Designing a nanobody against a Halobacterium PadR family regulator

This site on the PadR family transcription regulator from Halobacterium posed a problem of mixed chemistry. Nonpolar side chains lay among acids and arginines across helices, strands and loops, so a binder had to cover greasy surface without burying charges unpaired. All structures and outcomes described here were computed, and none was measured.

Target sequence: MSGETQSYPELPVSPRAVLPAFQMLSAPQRDTFVAVLQLVDDGTPPSGMRVVSRVERLGQPSSQQTIYRALSELQEYGYLRQFDGEGRAQQYVPTRNGVAAFWSAREMEARAVLS

Starting nanobody: QVQLQESGGGLVAAGGSLRLSCAASGNVFLINEMGWYRQAPGKERELVASIDIEDDTNYADSVKGRFTISRDNAKNTVYLAMASLKPEDTAVYYCAAATARNLLRNYRKLGGFDYWGQGTQVTVSS

Folding the sequences together gives this model.
Amino acid sequence: MSGETQSYPELPVSPRAVLPAFQMLSAPQRDTFVAVLQLVDDGTPPSGMRVVSRVERLGQPSSQQTIYRALSELQEYGYLRQFDGEGRAQQYVPTRNGVAAFWSAREMEARAVLS
Amino acid sequence: QVQLQESGGGLVAAGGSLRLSCAASGNVFLINEMGWYRQAPGKERELVASIDIEDDTNYADSVKGRFTISRDNAKNTVYLAMASLKPEDTAVYYCAAATARNLLRNYRKLGGFDYWGQGTQVTVSS
Repeated sequence: MSGETQSYPELPVSPRAVLPAFQMLSAPQRDTFVAVLQLVDDGTPPSGMRVVSRVERLGQPSSQQTIYRALSELQEYGYLRQFDGEGRAQQYVPTRNGVAAFWSAREMEARAVLS
Repeated sequence: QVQLQESGGGLVAAGGSLRLSCAASGNVFLINEMGWYRQAPGKERELVASIDIEDDTNYADSVKGRFTISRDNAKNTVYLAMASLKPEDTAVYYCAAATARNLLRNYRKLGGFDYWGQGTQVTVSS
């Protein structure tokens, strides 16, 4: 029964970044975060306008203003950080805790279905 | 598409100091966390220090109080200031970077570090 080890098996949730659970986010907030994740997965820098276009591709009727508000709220919650390098466009990078919250919600849904 | 270039390694007497640097180039906007690992001969690679995009740091117990990780976002560079060096700190030191894409795709693996430098030798003589 040995334990473990030095491998890093799980993403930590930082005590300083206590996020609301992903399921507690509003629909625009969830759609916006998913759009950021899709852009990241594609290797495309997640600028605000690219996030807007990607949310529209998800079929949700959110205005540009609603999506930018969601980006701001997700930053306050600790799901995103604005990347502000020397470039012209602001970019939104998911935090480790935001990604963990997303997957935790998906794991809970999967267990509820498959139990 | 991220390249990491370490510098600053070398030979130093016990009690001395060194500062390692790691410059990142390429698609640096994807980097979520950077850190330093080390590997002594015959041992497993171990985390020394890391710093994420929220400036949260993590240190191995064996280096707390002696080593400091920091970063300069304008230069996309992370530093490891090493003080009070001991012979047991002798190792190849590797810079590592975790991207948000790798974090997303490889949740629960090795802290999500998916880019590595080639390593720089640090040797601490007694």

Numbering runs sequentially along each chain, without an antibody scheme. In the starting model, the binder's CDR1 lay against the target's T44 to P46 loop, CDR2 met the strand residues R81 and V93, and CDR3 covered helical surface including L37, D41, V99 and W103. Each variant was made from the incumbent, the best design so far, which was initially the starting nanobody.

1. D55A/L103M/Y107M. In CDR2, binder D55 only grazed target R81, while in CDR3, L103 rested on target R96 and V99, and Y107 on target A100 and W103. The variant underperformed in silico. Both methionines reached target R96 and V99, but the binder shifted and its I53 left target V93. The new packing may have cost fit elsewhere, though no single edit could be blamed.

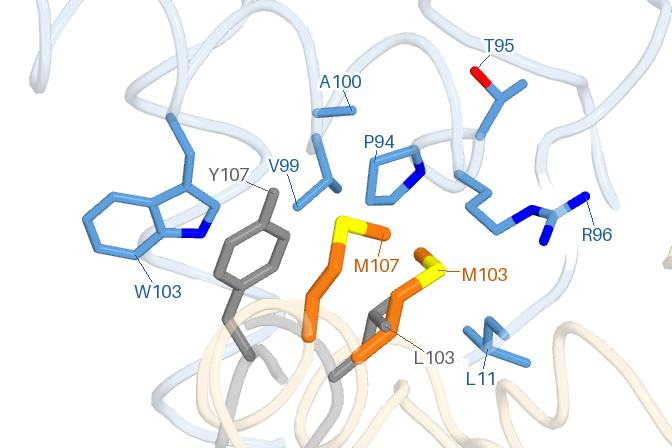
L103M/Y107M near target R96, V99 and W103, with old side chains gray, new ones orange and target residues blue. The close-ups each come from a single predicted structure, whose polar contacts are dashed; the text follows the consensus of the predictions, so the two can differ.

2. E54Y/D55E/R105N. Binder E54 lay against target T95, D55 brushed target R81, and R105 in CDR3 formed a salt bridge with target D41. The predicted loss was large. No reliable binding orientation emerged, so the missing salt bridge was a plausible cause that could not be checked against new contacts.

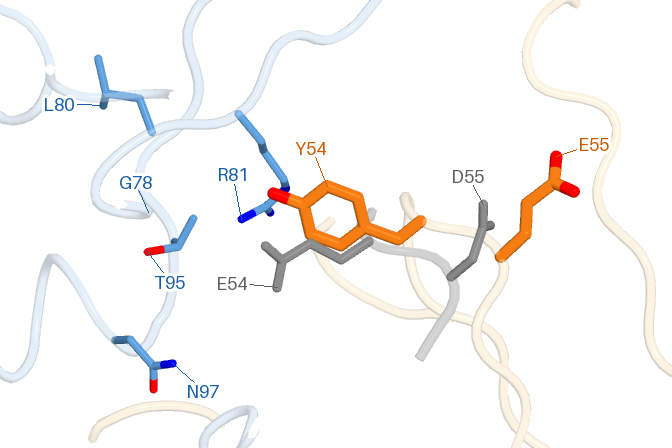
E54Y/D55E beside target R81 and T95.

3. R101I/Y107K/R108K. In CDR3, R101 hydrogen-bonded to the backbone of target D41, Y107 covered target A100 and W103, and R108 paired with target E107. This variant was predicted to bind far more weakly. It too could not be placed with confidence. Isoleucine has no side-chain hydrogen-bond donor, which made R101I a suspect, although the lysines may have contributed.

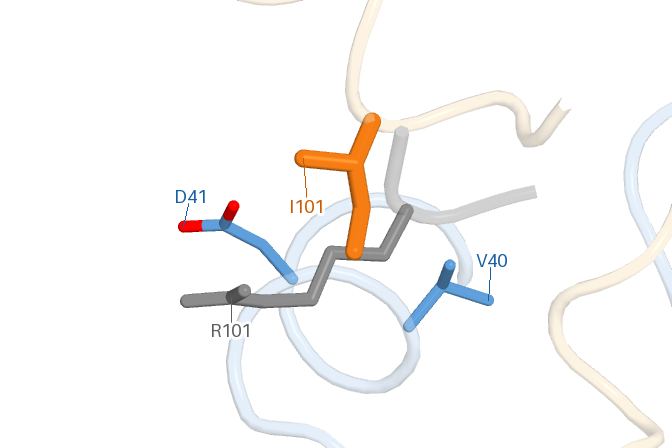
R101I beside target V40 and D41.

4. D56F. This CDR2 aspartate formed a salt bridge with target R16. The predicted effect was about neutral, and the incumbent stayed. The phenylalanine settled against target S14, suggesting that the salt bridge was worth little or that the new packing made up for it.

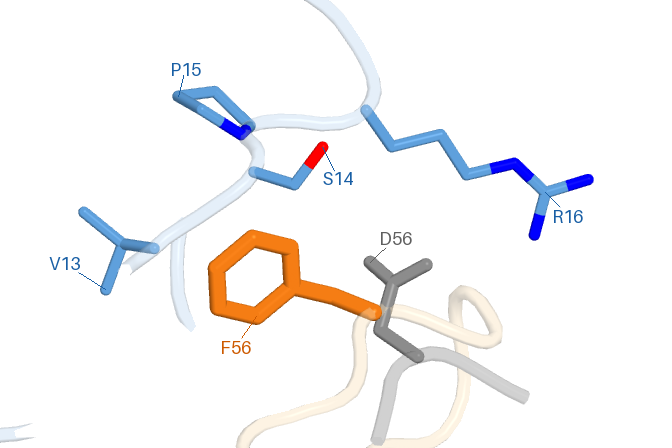
D56F near target S14 and R16.

5. I53F/R101K/R108N. Binder I53 touched target R81, V93 and T95 and made a backbone hydrogen bond to R81, while R101 and R108 engaged target D41 and E107, respectively. The result was inferior by the score. K101 preserved the D41 contacts, but N108 had no stable partner and F53 kept only its packing on R81. The ring may have fitted poorly where a branched side chain had sat, since binder E54 also left target T95.

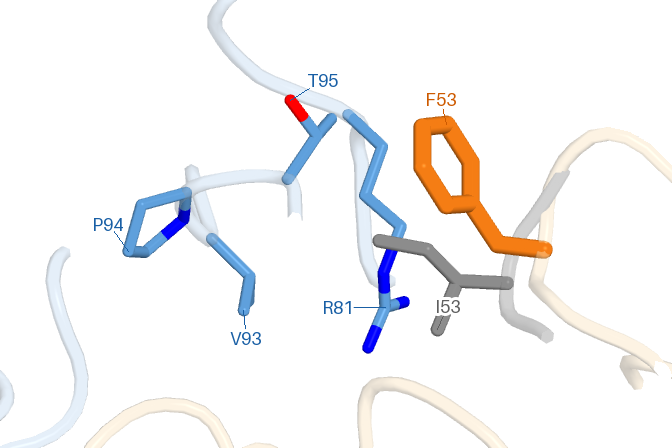
I53F among target R81, V93 and T95.

6. F29H/R101A/R105L. Binder F29 lay on target T44, P45 and P46, and both arginines held target D41. The predicted effect was strongly negative. The complex had no trustworthy geometry to inspect. Removing both partners of D41 was a likely cause, but it could not be separated from putting a more polar ring at position 29.

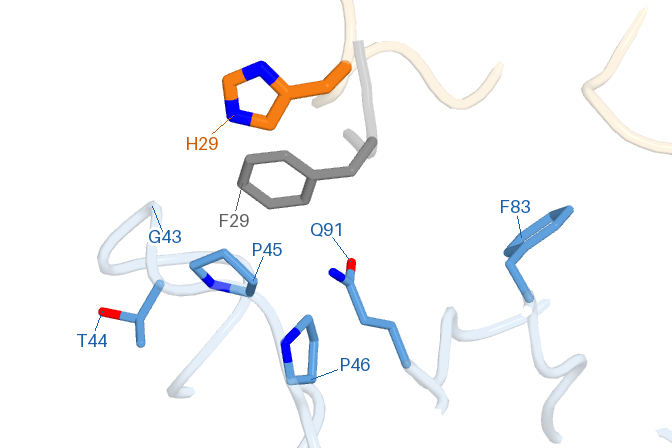
F29H against target T44, P45 and P46.

7. N32D/I53M/K109V. N32 in CDR1 hydrogen-bonded to the backbone of target P94, I53 sat among target R81, V93 and T95, and K109 had no lasting contact. Weaker binding was predicted. D32 formed salt bridges with target R81 and R96, yet M53 kept only packing on R81, and binder E54 and A100 lost their contacts. Charges must shed water to pair, so the new bridges may have repaid too little for the lost fit.

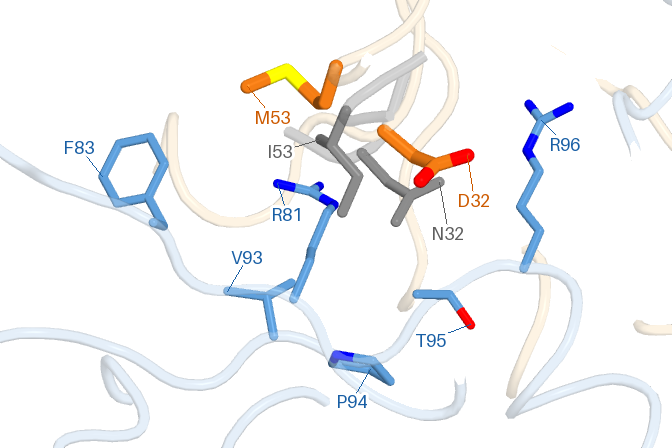
N32D/I53M near target R81, P94 and R96.

8. L104I. This CDR3 leucine nestled against target L37 and W103, with a backbone hydrogen bond to the latter. The edit brought a predicted loss. Isoleucine kept the hydrogen bond and L37, but traded packing on W103 for target V40 and V99 as the binder moved. Because the two residues are isomers, shape probably mattered here beyond hydrophobicity alone.

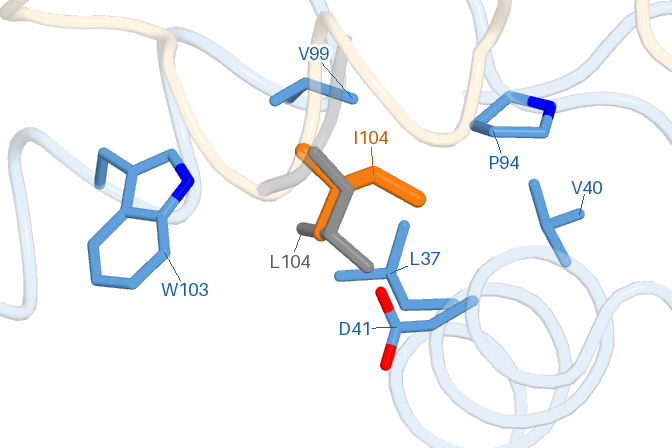
L104I among target L37, V40, V99 and W103.

9. N32W/R105F/L110G. Binder N32 bonded to the backbone of target P94, R105 paired with target D41, and L110 skimmed target Y8. In silico, the variant underperformed the incumbent. W32 kept the bond and added packing on target T95 and R96, while F105 lay on target D41 and W103. The aromatic contacts apparently did not compensate for the lost charge pair, or for binder I53 losing its packing on target R81 and T95.

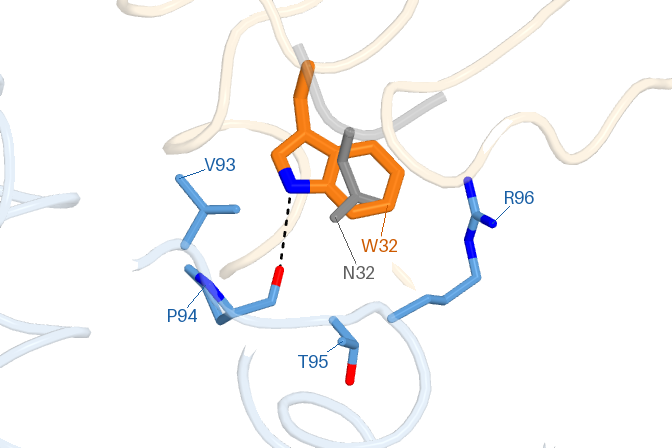
N32W beside target P94, T95 and R96.

10. D56T/A100S/R108E. Binder D56 and R108 made salt bridges with target R16 and E107, and binder A100 touched target P94. Predicted binding was essentially unchanged, so the edits were not kept. Both bridges vanished, while S100 still touched P94. Unless the edits offset one another, neither bridge contributed much, as is common for charge pairs exposed to water.

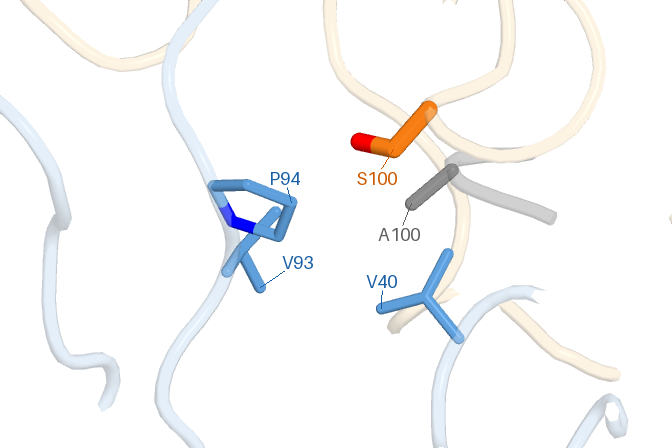
Binder A100S near target V40, V93 and P94.

11. F29L. The CDR1 phenylalanine covered target T44, P45 and P46. The variant was about level by the score, leaving the starting nanobody as the incumbent. Leucine met target P45, G85 and Q91, and a shift brought binder N27 and L30 onto target G43. The loop seemed able to accommodate a different hydrophobic residue by rearranging.

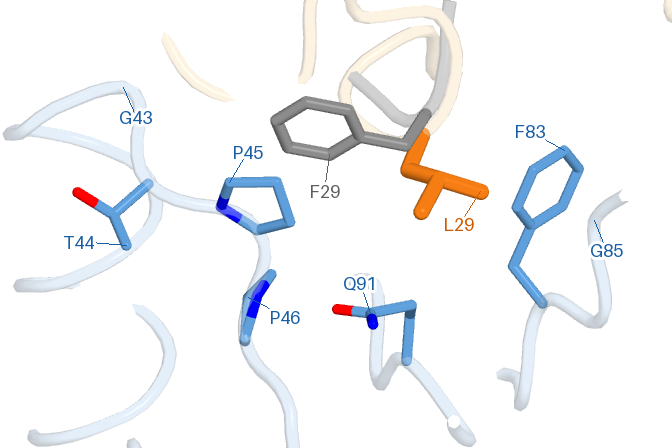
F29L near target P45, G85 and Q91.

12. Y107G/R108G/L110P. Binder Y107 rested on target A100 and W103, R108 paired with target E107, and L110 lightly touched target Y8. This variant was predicted to bind more tightly and became the incumbent, carrying all three edits forward. The glycines made only glancing contacts, while P110 leaned on target R96 in a shifted complex. Glycine permits unusual backbone angles and proline restricts them, so together they may have reshaped CDR3 favorably. Their individual contributions were not resolved here.

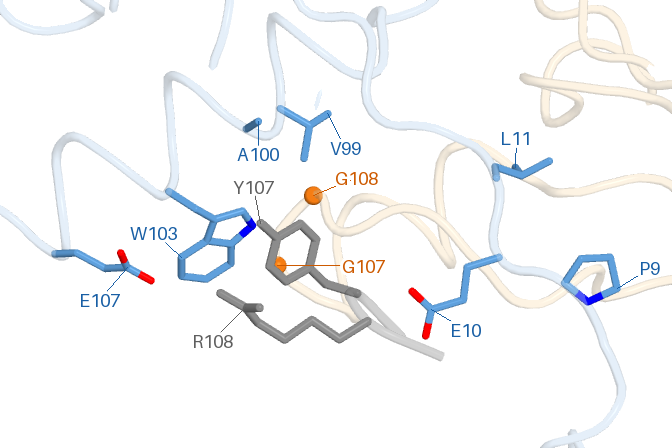
Y107G/R108G beside target A100, W103 and E107.

13. V28T/G108D/G112E. In the new incumbent, V28 touched target F83, G108 skimmed the helix around target V99, and G112 had no regular partner. The predicted effect was negative. D108 gained a salt bridge with target R96, but binder D52 lost its own to that arginine, and T28 scarcely reached F83. The variant may simply have exchanged one charge pair for another while weakening a nonpolar contact.

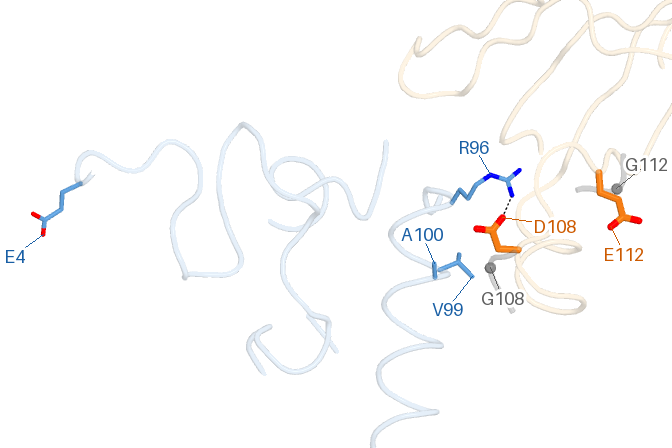
G108D/G112E near target E4, R96 and V99.

14. V28L/E33L/L104T. Binder V28 contacted target F83, E33 paired with target R96, and L104 lay against target L37, D41 and W103. By the score, this combination was inferior. L28 kept F83 and L33 found target L11, while T104 retained only the backbone hydrogen bond to W103. Lost leucine packing would agree with variant 8, although the missing salt bridge offered another explanation.

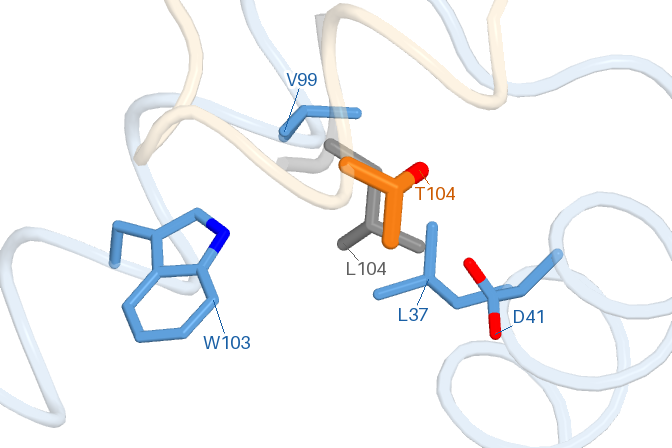
L104T among target L37, D41 and W103.

15. G108R. This edit restored the original arginine where glycine made faint contact with target R96, V99, A100 and W103. The reversion was predicted to bind more weakly. The binder shifted, and the arginine only grazed target E107 without recovering its salt bridge. This isolated a benefit of glycine over arginine in the remodelled loop, perhaps from its small size or backbone freedom, which would also fit variant 13.

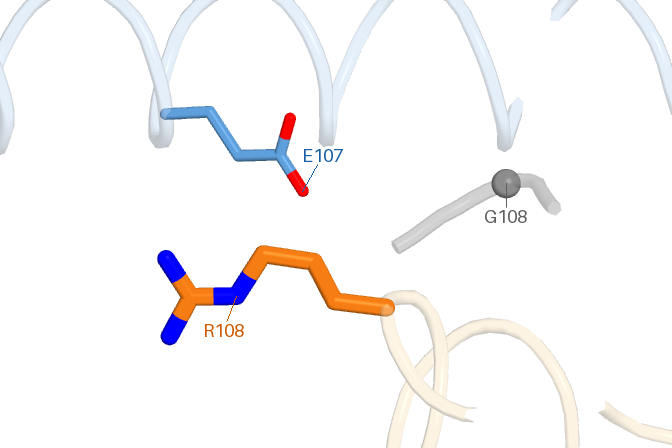
G108R near target E107, with the old binder superimposed on the new pose.

16. N58T/R101L/R105N. N58 in CDR2 had no consistent contact, whereas both arginines formed salt bridges with target D41. A large predicted loss followed. T58 brushed target P12, L101 lay on target V40 and D41 without polar bonds, and N105 disengaged. Leaving that carboxylate beside a leucine, stripped of both positive partners, was the likeliest cause.

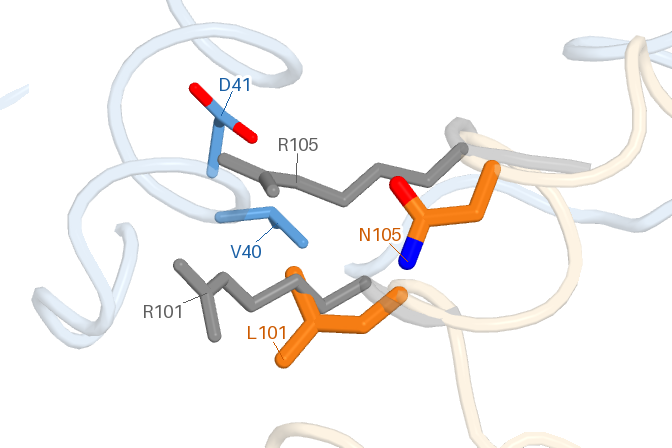
R101L/R105N beside target V40 and D41.

17. F29M. In the incumbent, binder F29 spanned target G43 through P46 and F83. The predicted effect was negligible, and phenylalanine was retained. Methionine reached target F83, G85 and Q91, while binder L30 and A100 picked up target G43 and V40, respectively. As with leucine, alternative packing appeared to balance what was lost.

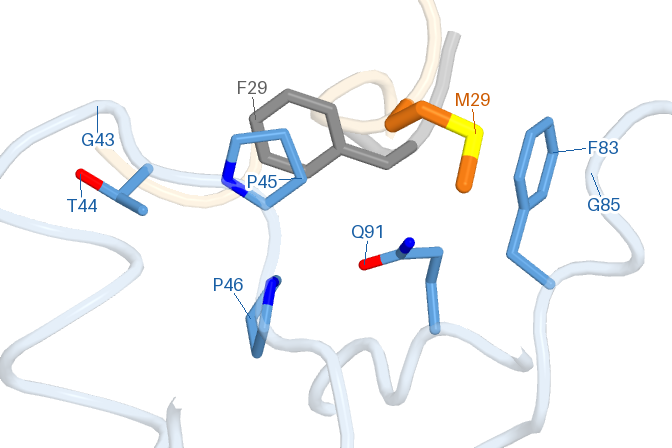
F29M near target P45, F83, G85 and Q91.

18. A100I. The binder's small CDR3 alanine touched target P94. The variant outperformed the incumbent in silico by a wide margin and replaced it. Isoleucine contacted target P94, R96 and V99, and the binder shifted so that its N27 bonded to the backbone of target G43 and its F29 reached target V93. Binder N32 lost its hydrogen bond and R101 its salt bridge. The larger nonpolar side chain probably filled space that neither alanine nor serine could, outweighing those losses.

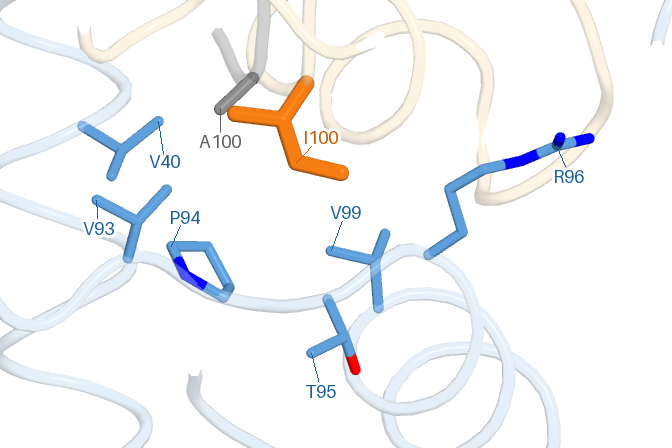
Binder A100I among target P94, R96 and V99.

The best design overall carried A100I/Y107G/R108G/L110P. It had a confidently modelled interface and was predicted to bind far more tightly than the starting nanobody.

Final sequence: QVQLQESGGGLVAAGGSLRLSCAASGNVFLINEMGWYRQAPGKERELVASIDIEDDTNYADSVKGRFTISRDNAKNTVYLAMASLKPEDTAVYYCAAATIRNLLRNGGKPGGFDYWGQGTQVTVSS

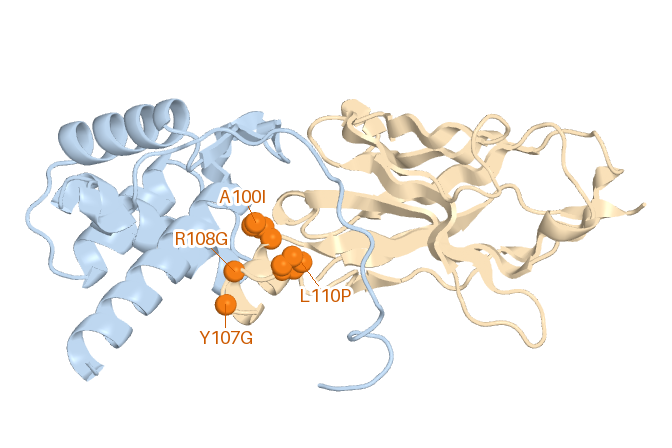
The final complex, with the target pale blue, the binder pale orange and side chains that differ from the start as orange spheres.

For this target, the predictions favored a nonpolar CDR3 core with positive charge beside it. Binder I100 and L103 covered the surface around target R96 and V99, and position 104 preferred leucine, which ended up against target L37 and V99 with a backbone hydrogen bond to W103. Arginines at binder 101 and 105 suited target D41, the first finally through packing and the second through a salt bridge. Every large predicted loss involved replacing at least one of them, though always alongside other edits. Further along CDR3, the favored combination was glycines at 107 and 108 with proline at 110.

Outside CDR3, binder position 29 accepted phenylalanine, leucine or methionine about equally, while I53 against target R81 appeared worth keeping, on evidence from combined edits only. The predictions argued against depriving target D41 of positive partners, changing the shape of binder L104, restoring bulk at 108 in the remodelled loop, or giving up close packing to collect extra salt bridges.